Mutations of a minibinder against a DnaJ C-terminal domain-containing protein

The most distinctive residue of this site was a leucine set between two glycines in a loop of the target, a DnaJ C-terminal domain-containing protein from an unclassified Desulfovibrio. Beside that loop, the site offered a β-strand rich in nonpolar side chains, with charged residues among them. The binder was a 74-residue minibinder. Structures and outcomes alike were computed, with interfaces scored on predicted models, and nothing was measured.

Target sequence: PAPGGTPGDLFLRVRYLPHAIFRVDGENLQCDVALAPWEAALGGTVEVPTLEGHVEMQIPAGSSSGRKFRLRGKGLGASGKRGDLLVRVMIKTPAQLSDEERELWQKLAEISAFKARA
Starting binder sequence: SIQDYRVPKDEQATIFRQLFLLLGVEEIDATFYGIKHTVKYDAKKGKAVVLVAKKYEDSPATKELRAIVKKGLQ

Computed backbone of the complex, before any changes:
Amino acid sequence: PAPGGTPGDLFLRVRYLPHAIFRVDGENLQCDVALAPWEAALGGTVEVPTLEGHVEMQIPAGSSSGRKFRLRGKGLGASGKRGDLLVRVMIKTPAQLSDEERELWQKLAEISAFKARA
Amino acid sequence: SIQDYRVPKDEQATIFRQLFLLLGVEEIDATFYGIKHTVKYDAKKGKAVVLVAKKYEDSPATKELRAIVKKGLQ
């Protein structure tokens, strides 16, 4: 039977997606969100990209790199049937510090009981 | 890594739109009725080209795929 009015299965594979914020995994999308150390430790609201623009996402206090958040319905697909956007936290530290910032980081190191390597 | 993605009929034009216009994908392998196609999107011109082996150039499957892609870019 000839197509024209007959539905057929369509299989897609992305071959080239230059400089993408998003990675495609079936109907789901994935992205990373960079957080400053204080955003991750204290929590708060950050903007994350979606296909339709940016949305605000709440970050719980004490979030670590690799933590994933699911934004339901922000993936690929028709309205009401879309997959999700999976957002992975990536904590980034400043490459350079002012003298004042360095002093604050040093004071934090002195008072904190936190151990990153146990 | 990119996996093959089976697209339900009622989502096909929408998925092409999302991939080309929102995500910025420039090339897709599309297997439709078992026939392999390459769909290339040129964002500067706002146009897509559906490439297929010569023997399938006039196939009903390829004609339908071209219509689906065109609908997605409207």

The leucine was L76, between G75 and G77. The strand ran from L10 to Y16 of the target and shared backbone hydrogen bonds with both strands of the starting binder: Y5 and V7 in strand 1, and E27, D29 and T31 in strand 2. Helix 1 of the binder lay against L76 and L51. Charge pairs joined binder D4 to target R13, R6 to D9, D10 to K81, and D29 to R15. Each variant below was compared with the template, the best design up to that point.

1. The first mutation was Y to F at position 33, in the loop after strand 2. The variant was predicted to bind about as well as the template, which was kept. In the template, the side chain of Y33 packed on target P7 and G8 and hydrogen-bonded to the backbone of G8. F33 kept the packing but, having no hydroxyl, lost that bond, while its backbone paired with D9. The retained aromatic contact may explain the small effect.

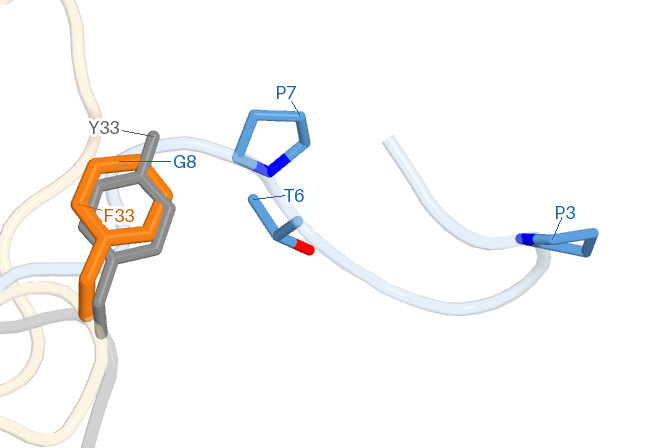
Close-up of Y to F at position 33, with the old side chain gray, the new one orange, and target residues P3, T6, P7 and G8 blue. These views use one predicted model apiece and draw its polar contacts as dashes; the text goes by what most predictions agree on, which may be fewer bonds.

2. The next mutation was I to T at position 2, near the start of strand 1. No real change in binding was predicted, and the template stood. I2 had packed on target R13 and V14, whereas the smaller, more polar T2 made only slight contact with R13, V14 and V24. The result suggests that little depended on the nonpolar bulk at this position.

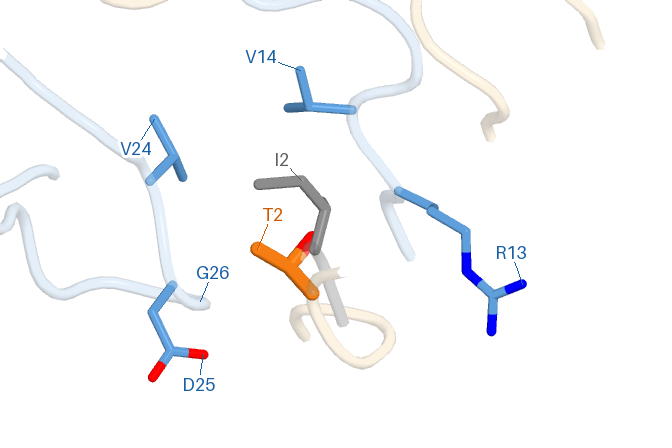
Close-up of I to T at position 2, with target residues R13, V14, V24, D25 and G26.

3. At position 6, in strand 1, R was changed to K. The variant was an equivalent predicted binder, and the template was again retained. R6 had formed a salt bridge with target D9 and packed on F11. K6 did both, and also packed on D9. Keeping the positive charge opposite D9 probably accounts for the tie.

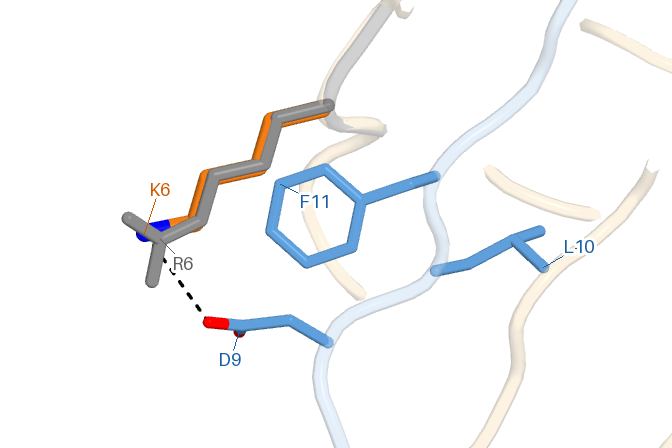
Close-up of R to K at position 6, with target residues D9, L10 and F11.

4. D to E at position 29, in strand 2, followed. It was expected to bind about as strongly as the template, which did not change. D29 had paired through its backbone with target R13 and formed a salt bridge with R15. E29 preserved both interactions, although its packing on R15 was lost. The two acids carry the same charge, which is a likely reason that the swap was neutral.

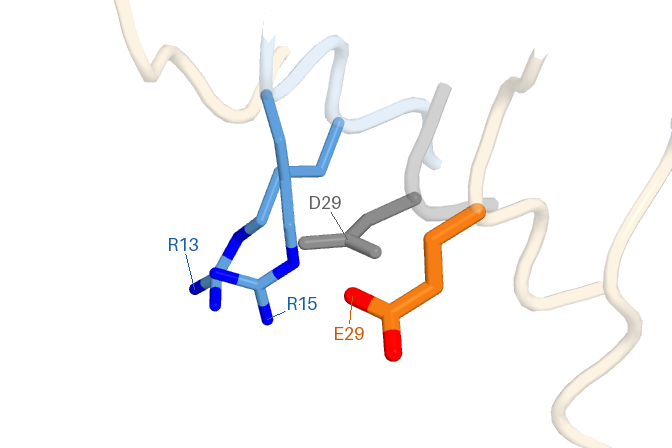
Close-up of D to E at position 29, with target residues R13 and R15.

5. A to G at position 61 altered helix 2 of the binder. Predicted binding was essentially unchanged, and the template remained in place. Neither A61 nor G61 had a lasting contact with the target, so the mutation had no direct route to the interface. The only recorded gain was packing of binder R6 on target D9.

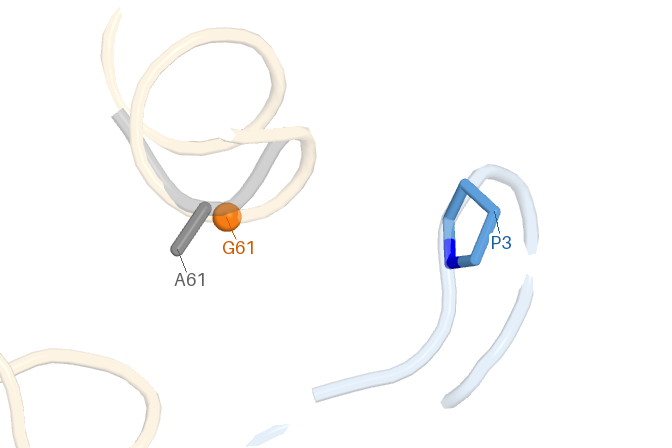
Close-up of A to G at position 61, with target residue P3.

6. The mutation Y to R at position 5 fell in the middle of strand 1. This variant was a better predicted binder and became the new template. Y5 had packed on target G26 and E27 and hydrogen-bonded to E27. R5 kept the backbone pairing with L12, formed a salt bridge with E27, bonded to the backbone of G26, and packed on L12 and L76. The positive charge facing E27 may have helped. Binder S1 and Q3 also gained backbone hydrogen bonds, with target Y16 and V14.

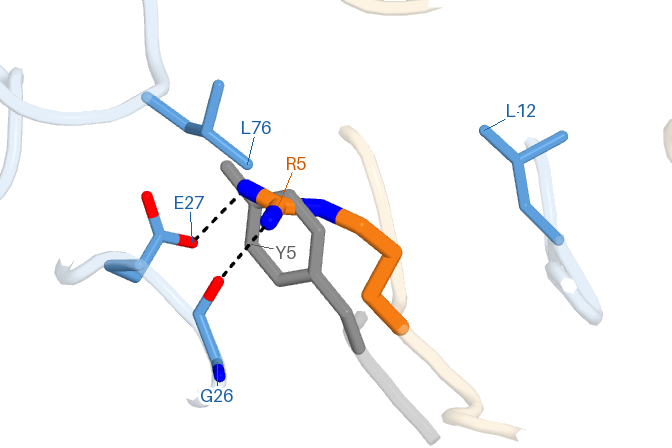
Close-up of Y to R at position 5, with target residues L12, G26, E27 and L76.

7. Three mutations were then made together: R to Y at position 5, L to N at position 19 in helix 1, and D to N at position 58 in a loop. The combination was expected to be a stronger binder than the template and replaced it. Y5 gave up the salt bridge with E27, but packed on target L12, V14, Y16 and G26 and hydrogen-bonded to Y16 and to the backbone of G26. L19 had only packed on Y16, whereas N19 also hydrogen-bonded to it. Position 58 had no lasting target contact before or after. Since position 5 was again the original Y, this design differed from the starting one only at positions 19 and 58. The gain over the start therefore belonged to that pair, and N19 is the likelier contributor because it touched the target.

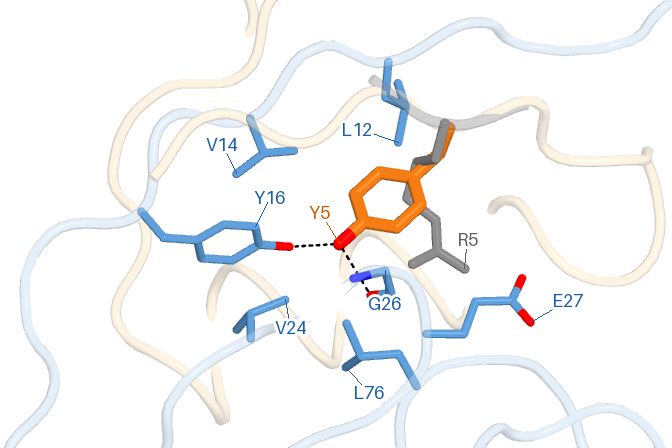
Close-up of R to Y at position 5, with target residues L12, V14, Y16, V24, G26, E27 and L76.

8. Another triple variant carried S to D at position 1, R to Q at position 6 and Q to R at position 18. It was a far poorer predicted binder, and the template was kept. D1 gained contacts with target V24 and G26. Q6 replaced the charged contact with D9 by a hydrogen bond. R18, in helix 1, formed a salt bridge with E52 but came close to R82, which has the same charge, and lost its packing on L51 and L76. Binder D10 also lost its salt bridge with K81. The crowding of like charges at R82 may have contributed, but the three mutations were not separated.

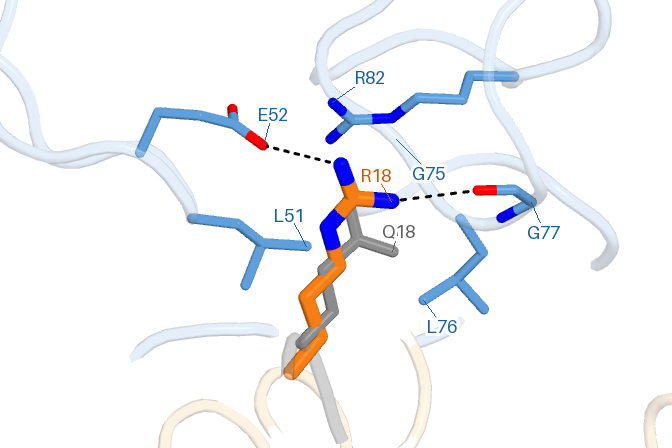
Close-up of Q to R at position 18, with target residues L51, E52, G75, L76, G77 and R82.

9. I to F at position 15 changed the face of helix 1 near the target's glycine-flanked loop. The variant was a better predicted binder and was carried forward as the template. I15 had made only slight contact with target L12, L76 and G77. F15 packed firmly on all three and on E27. Its larger aromatic side chain probably covered more of this nonpolar patch.

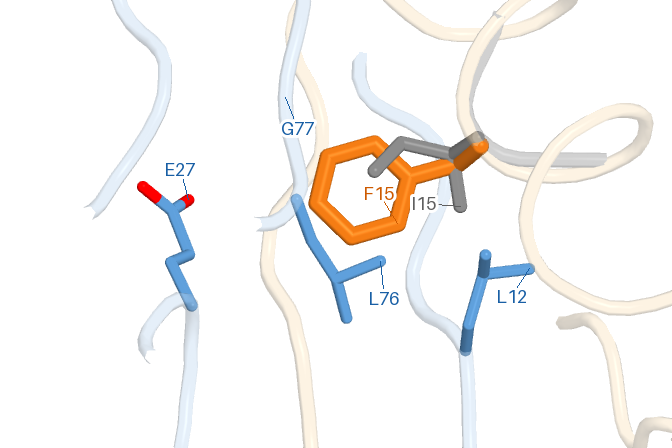
Close-up of I to F at position 15, with target residues L12, E27, L76 and G77.

10. In strand 2, I was changed to L at position 28. Predicted binding stayed level with the template, which was not replaced. I28 had packed on target L12 and V14, while L28 kept only V14. Binder V7 gained packing on L10, and L65 lost it. The two side chains are similar in size and polarity, consistent with a neutral exchange.

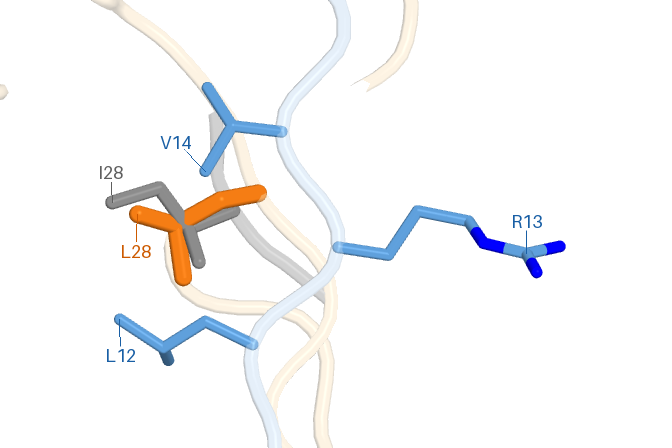
Close-up of I to L at position 28, with target residues L12, R13 and V14.

11. This variant combined E to V at position 11, L to E at position 23 and V to K at position 25. It was expected to be a much weaker binder, and the template was unchanged. E11 had contacted target A78 and K81, L23 had packed on F22, L51 and L76, and V25 had packed on V14 and Y16. The model did not place the mutated residues reliably, so their new contacts could not be read. Placing charge at two nonpolar positions was a plausible cause, but this variant could not divide the loss among its mutations.

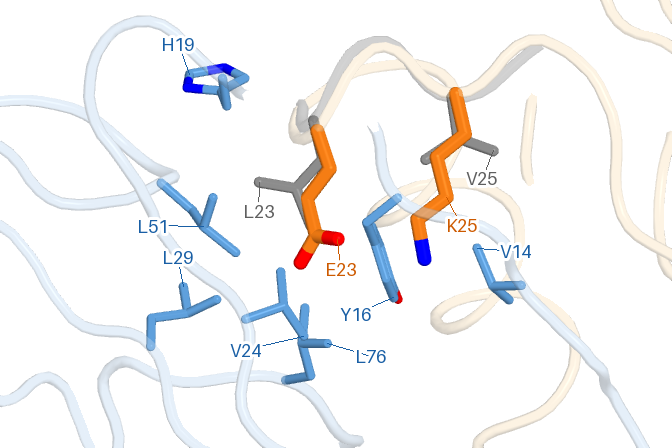
Close-up of L to E at position 23 and V to K at position 25, with the variant laid onto the earlier design's pose and target residues V14, Y16, H19, V24, L29, L51 and L76.

12. L to I at position 22 was a change within helix 1. The variant was a poorer predicted binder, and the template stayed. Both L22 and I22 packed on target L51, and the backbone of I22 added a hydrogen bond to H19. Elsewhere, binder R6 and E11 lost hydrogen bonds to the backbones of G4 and A78. The contacts at position 22 itself do not explain the decline.

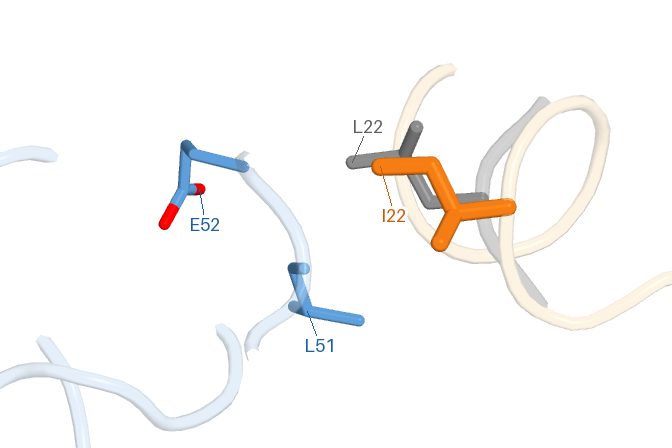
Close-up of L to I at position 22, with target residues L51 and E52.

13. Position 5 was mutated again, this time from Y to I. This was a far poorer predicted binder, and the template was retained. Y5 had packed on target L12, V14, Y16, G26 and E27, with hydrogen bonds to Y16 and to the backbone of G26. I5 kept only the backbone pairing with L12. Its side chain is smaller and cannot hydrogen-bond, unlike Y and R, which probably underlies the loss.

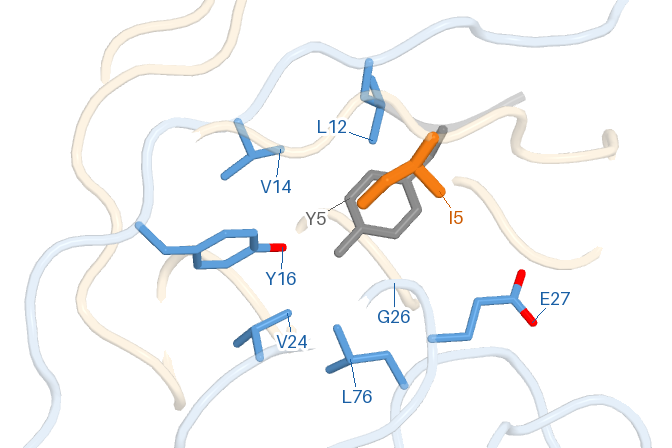
Close-up of Y to I at position 5, with target residues L12, V14, Y16, V24, G26, E27 and L76.

14. N to F at position 19 put an aromatic residue in helix 1. It was expected to be a weaker binder than the template, which was kept. N19 had hydrogen-bonded to target Y16 and packed on it. F19 packed more widely, on L12, V14, Y16 and L76, but could not form the hydrogen bond. Binder Y5 also lost its packing on L12. Losing the polar contact with Y16 may have outweighed the added nonpolar surface.

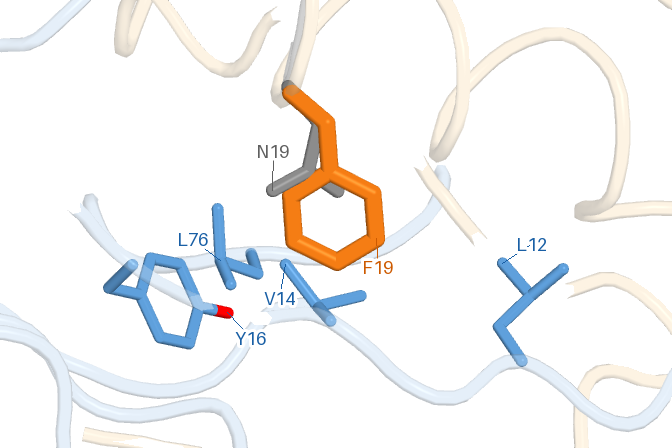
Close-up of N to F at position 19, with target residues L12, V14, Y16 and L76.

15. L to R at position 23 was made alone. The result was a far poorer predicted binder, and the template did not change. L23, in helix 1, had packed on target F22, L51 and L76. R23 had no dependable modelled position, so no replacement contacts could be assigned. A positive charge was probably unsuited to this nonpolar pocket.

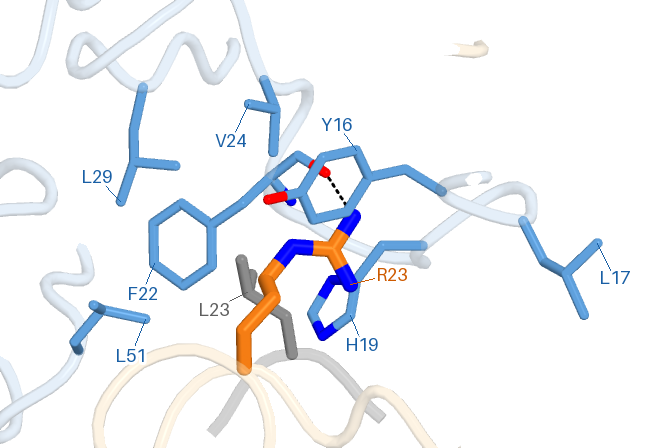
Close-up of L to R at position 23, with target residues Y16, L17, H19, F22, V24, L29 and L51.

16. In strand 1, V was changed to G at position 7. The variant was a poorer predicted binder, and the template remained. V7 had paired through its backbone with target L10 and packed on L12. G7 kept the pairing but had no side chain to cover L12, the simplest explanation for the decline.

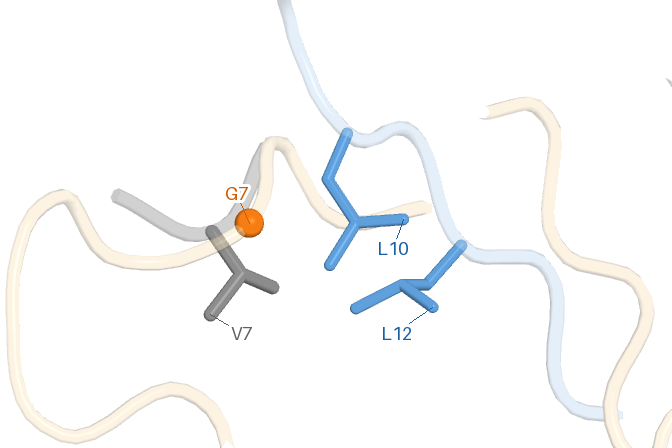
Close-up of V to G at position 7, with target residues L10 and L12.

17. Three mutations were combined: Q to R at position 12, F to R at position 15 and Y to T at position 33. Predicted binding was about equal to that of the template, which was kept. R12 matched Q12, bonding to the backbone of target G8 and packing on L10. R15 gave up the packing on L12 and L76 but formed a salt bridge with E27 and still packed on G77. T33 kept a hydrogen bond to the backbone of G8. The new charge pair with E27 may have offset the lost aromatic packing, although the combination could have hidden opposing effects.

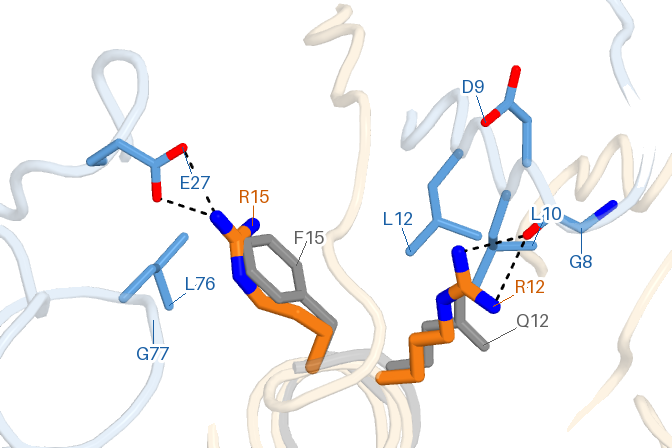
Close-up of F to R at position 15 and Q to R at position 12, with target residues G8, D9, L10, L12, E27, L76 and G77.

The overall best was the variant from paragraph 9, a far better predicted binder than the starting design. It differed from the start by F15, N19 and N58, with the original Y at position 5.

Final binder sequence: SIQDYRVPKDEQATFFRQNFLLLGVEEIDATFYGIKHTVKYDAKKGKAVVLVAKKYENSPATKELRAIVKKGLQ

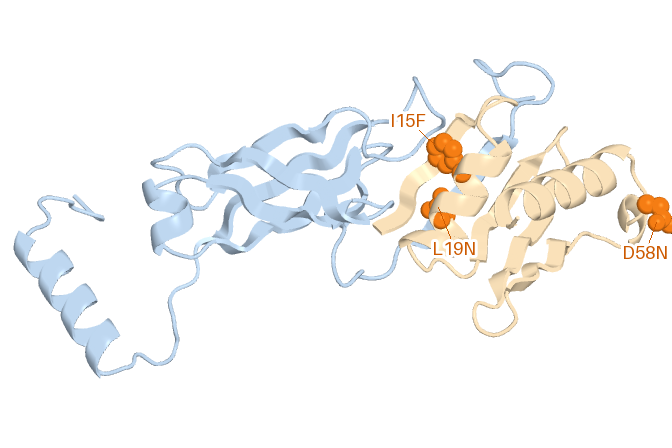
The whole final complex, with the target pale blue, the binder pale orange, and the side chains that differ from the start shown as orange spheres.

The predictions favored a binder that paired with the target strand L10 to Y16 and covered the nonpolar surface around L12, L51 and L76. Position 5 carried much of the interface. It favored a long side chain able to hydrogen-bond, with Y or R reaching G26, while I was strongly disfavored. Position 19 favored N, which bonded to Y16, over F. The advantage of N over L was seen only alongside the mutation at position 58.

Position 15 favored F over I. R appeared acceptable there, but was tested only with two other changes. Position 23 called for a nonpolar side chain such as L. R alone was strongly disfavored, and E appeared only in a poor triple variant. Position 22 favored L over I, and position 7 favored V over G.

Other positions were more forgiving. K could replace R at position 6, where a positive charge faced D9, and E could replace D at position 29, where a negative charge faced R15. Position 28 accepted I or L, position 2 accepted T, and position 33 accepted F. The predictions advised against charge in the pocket formed by F22, L51 and L76, and against removing the side chain that covered L12. They also gave reason for caution about a positive charge near R82, although that mutation was never tested alone.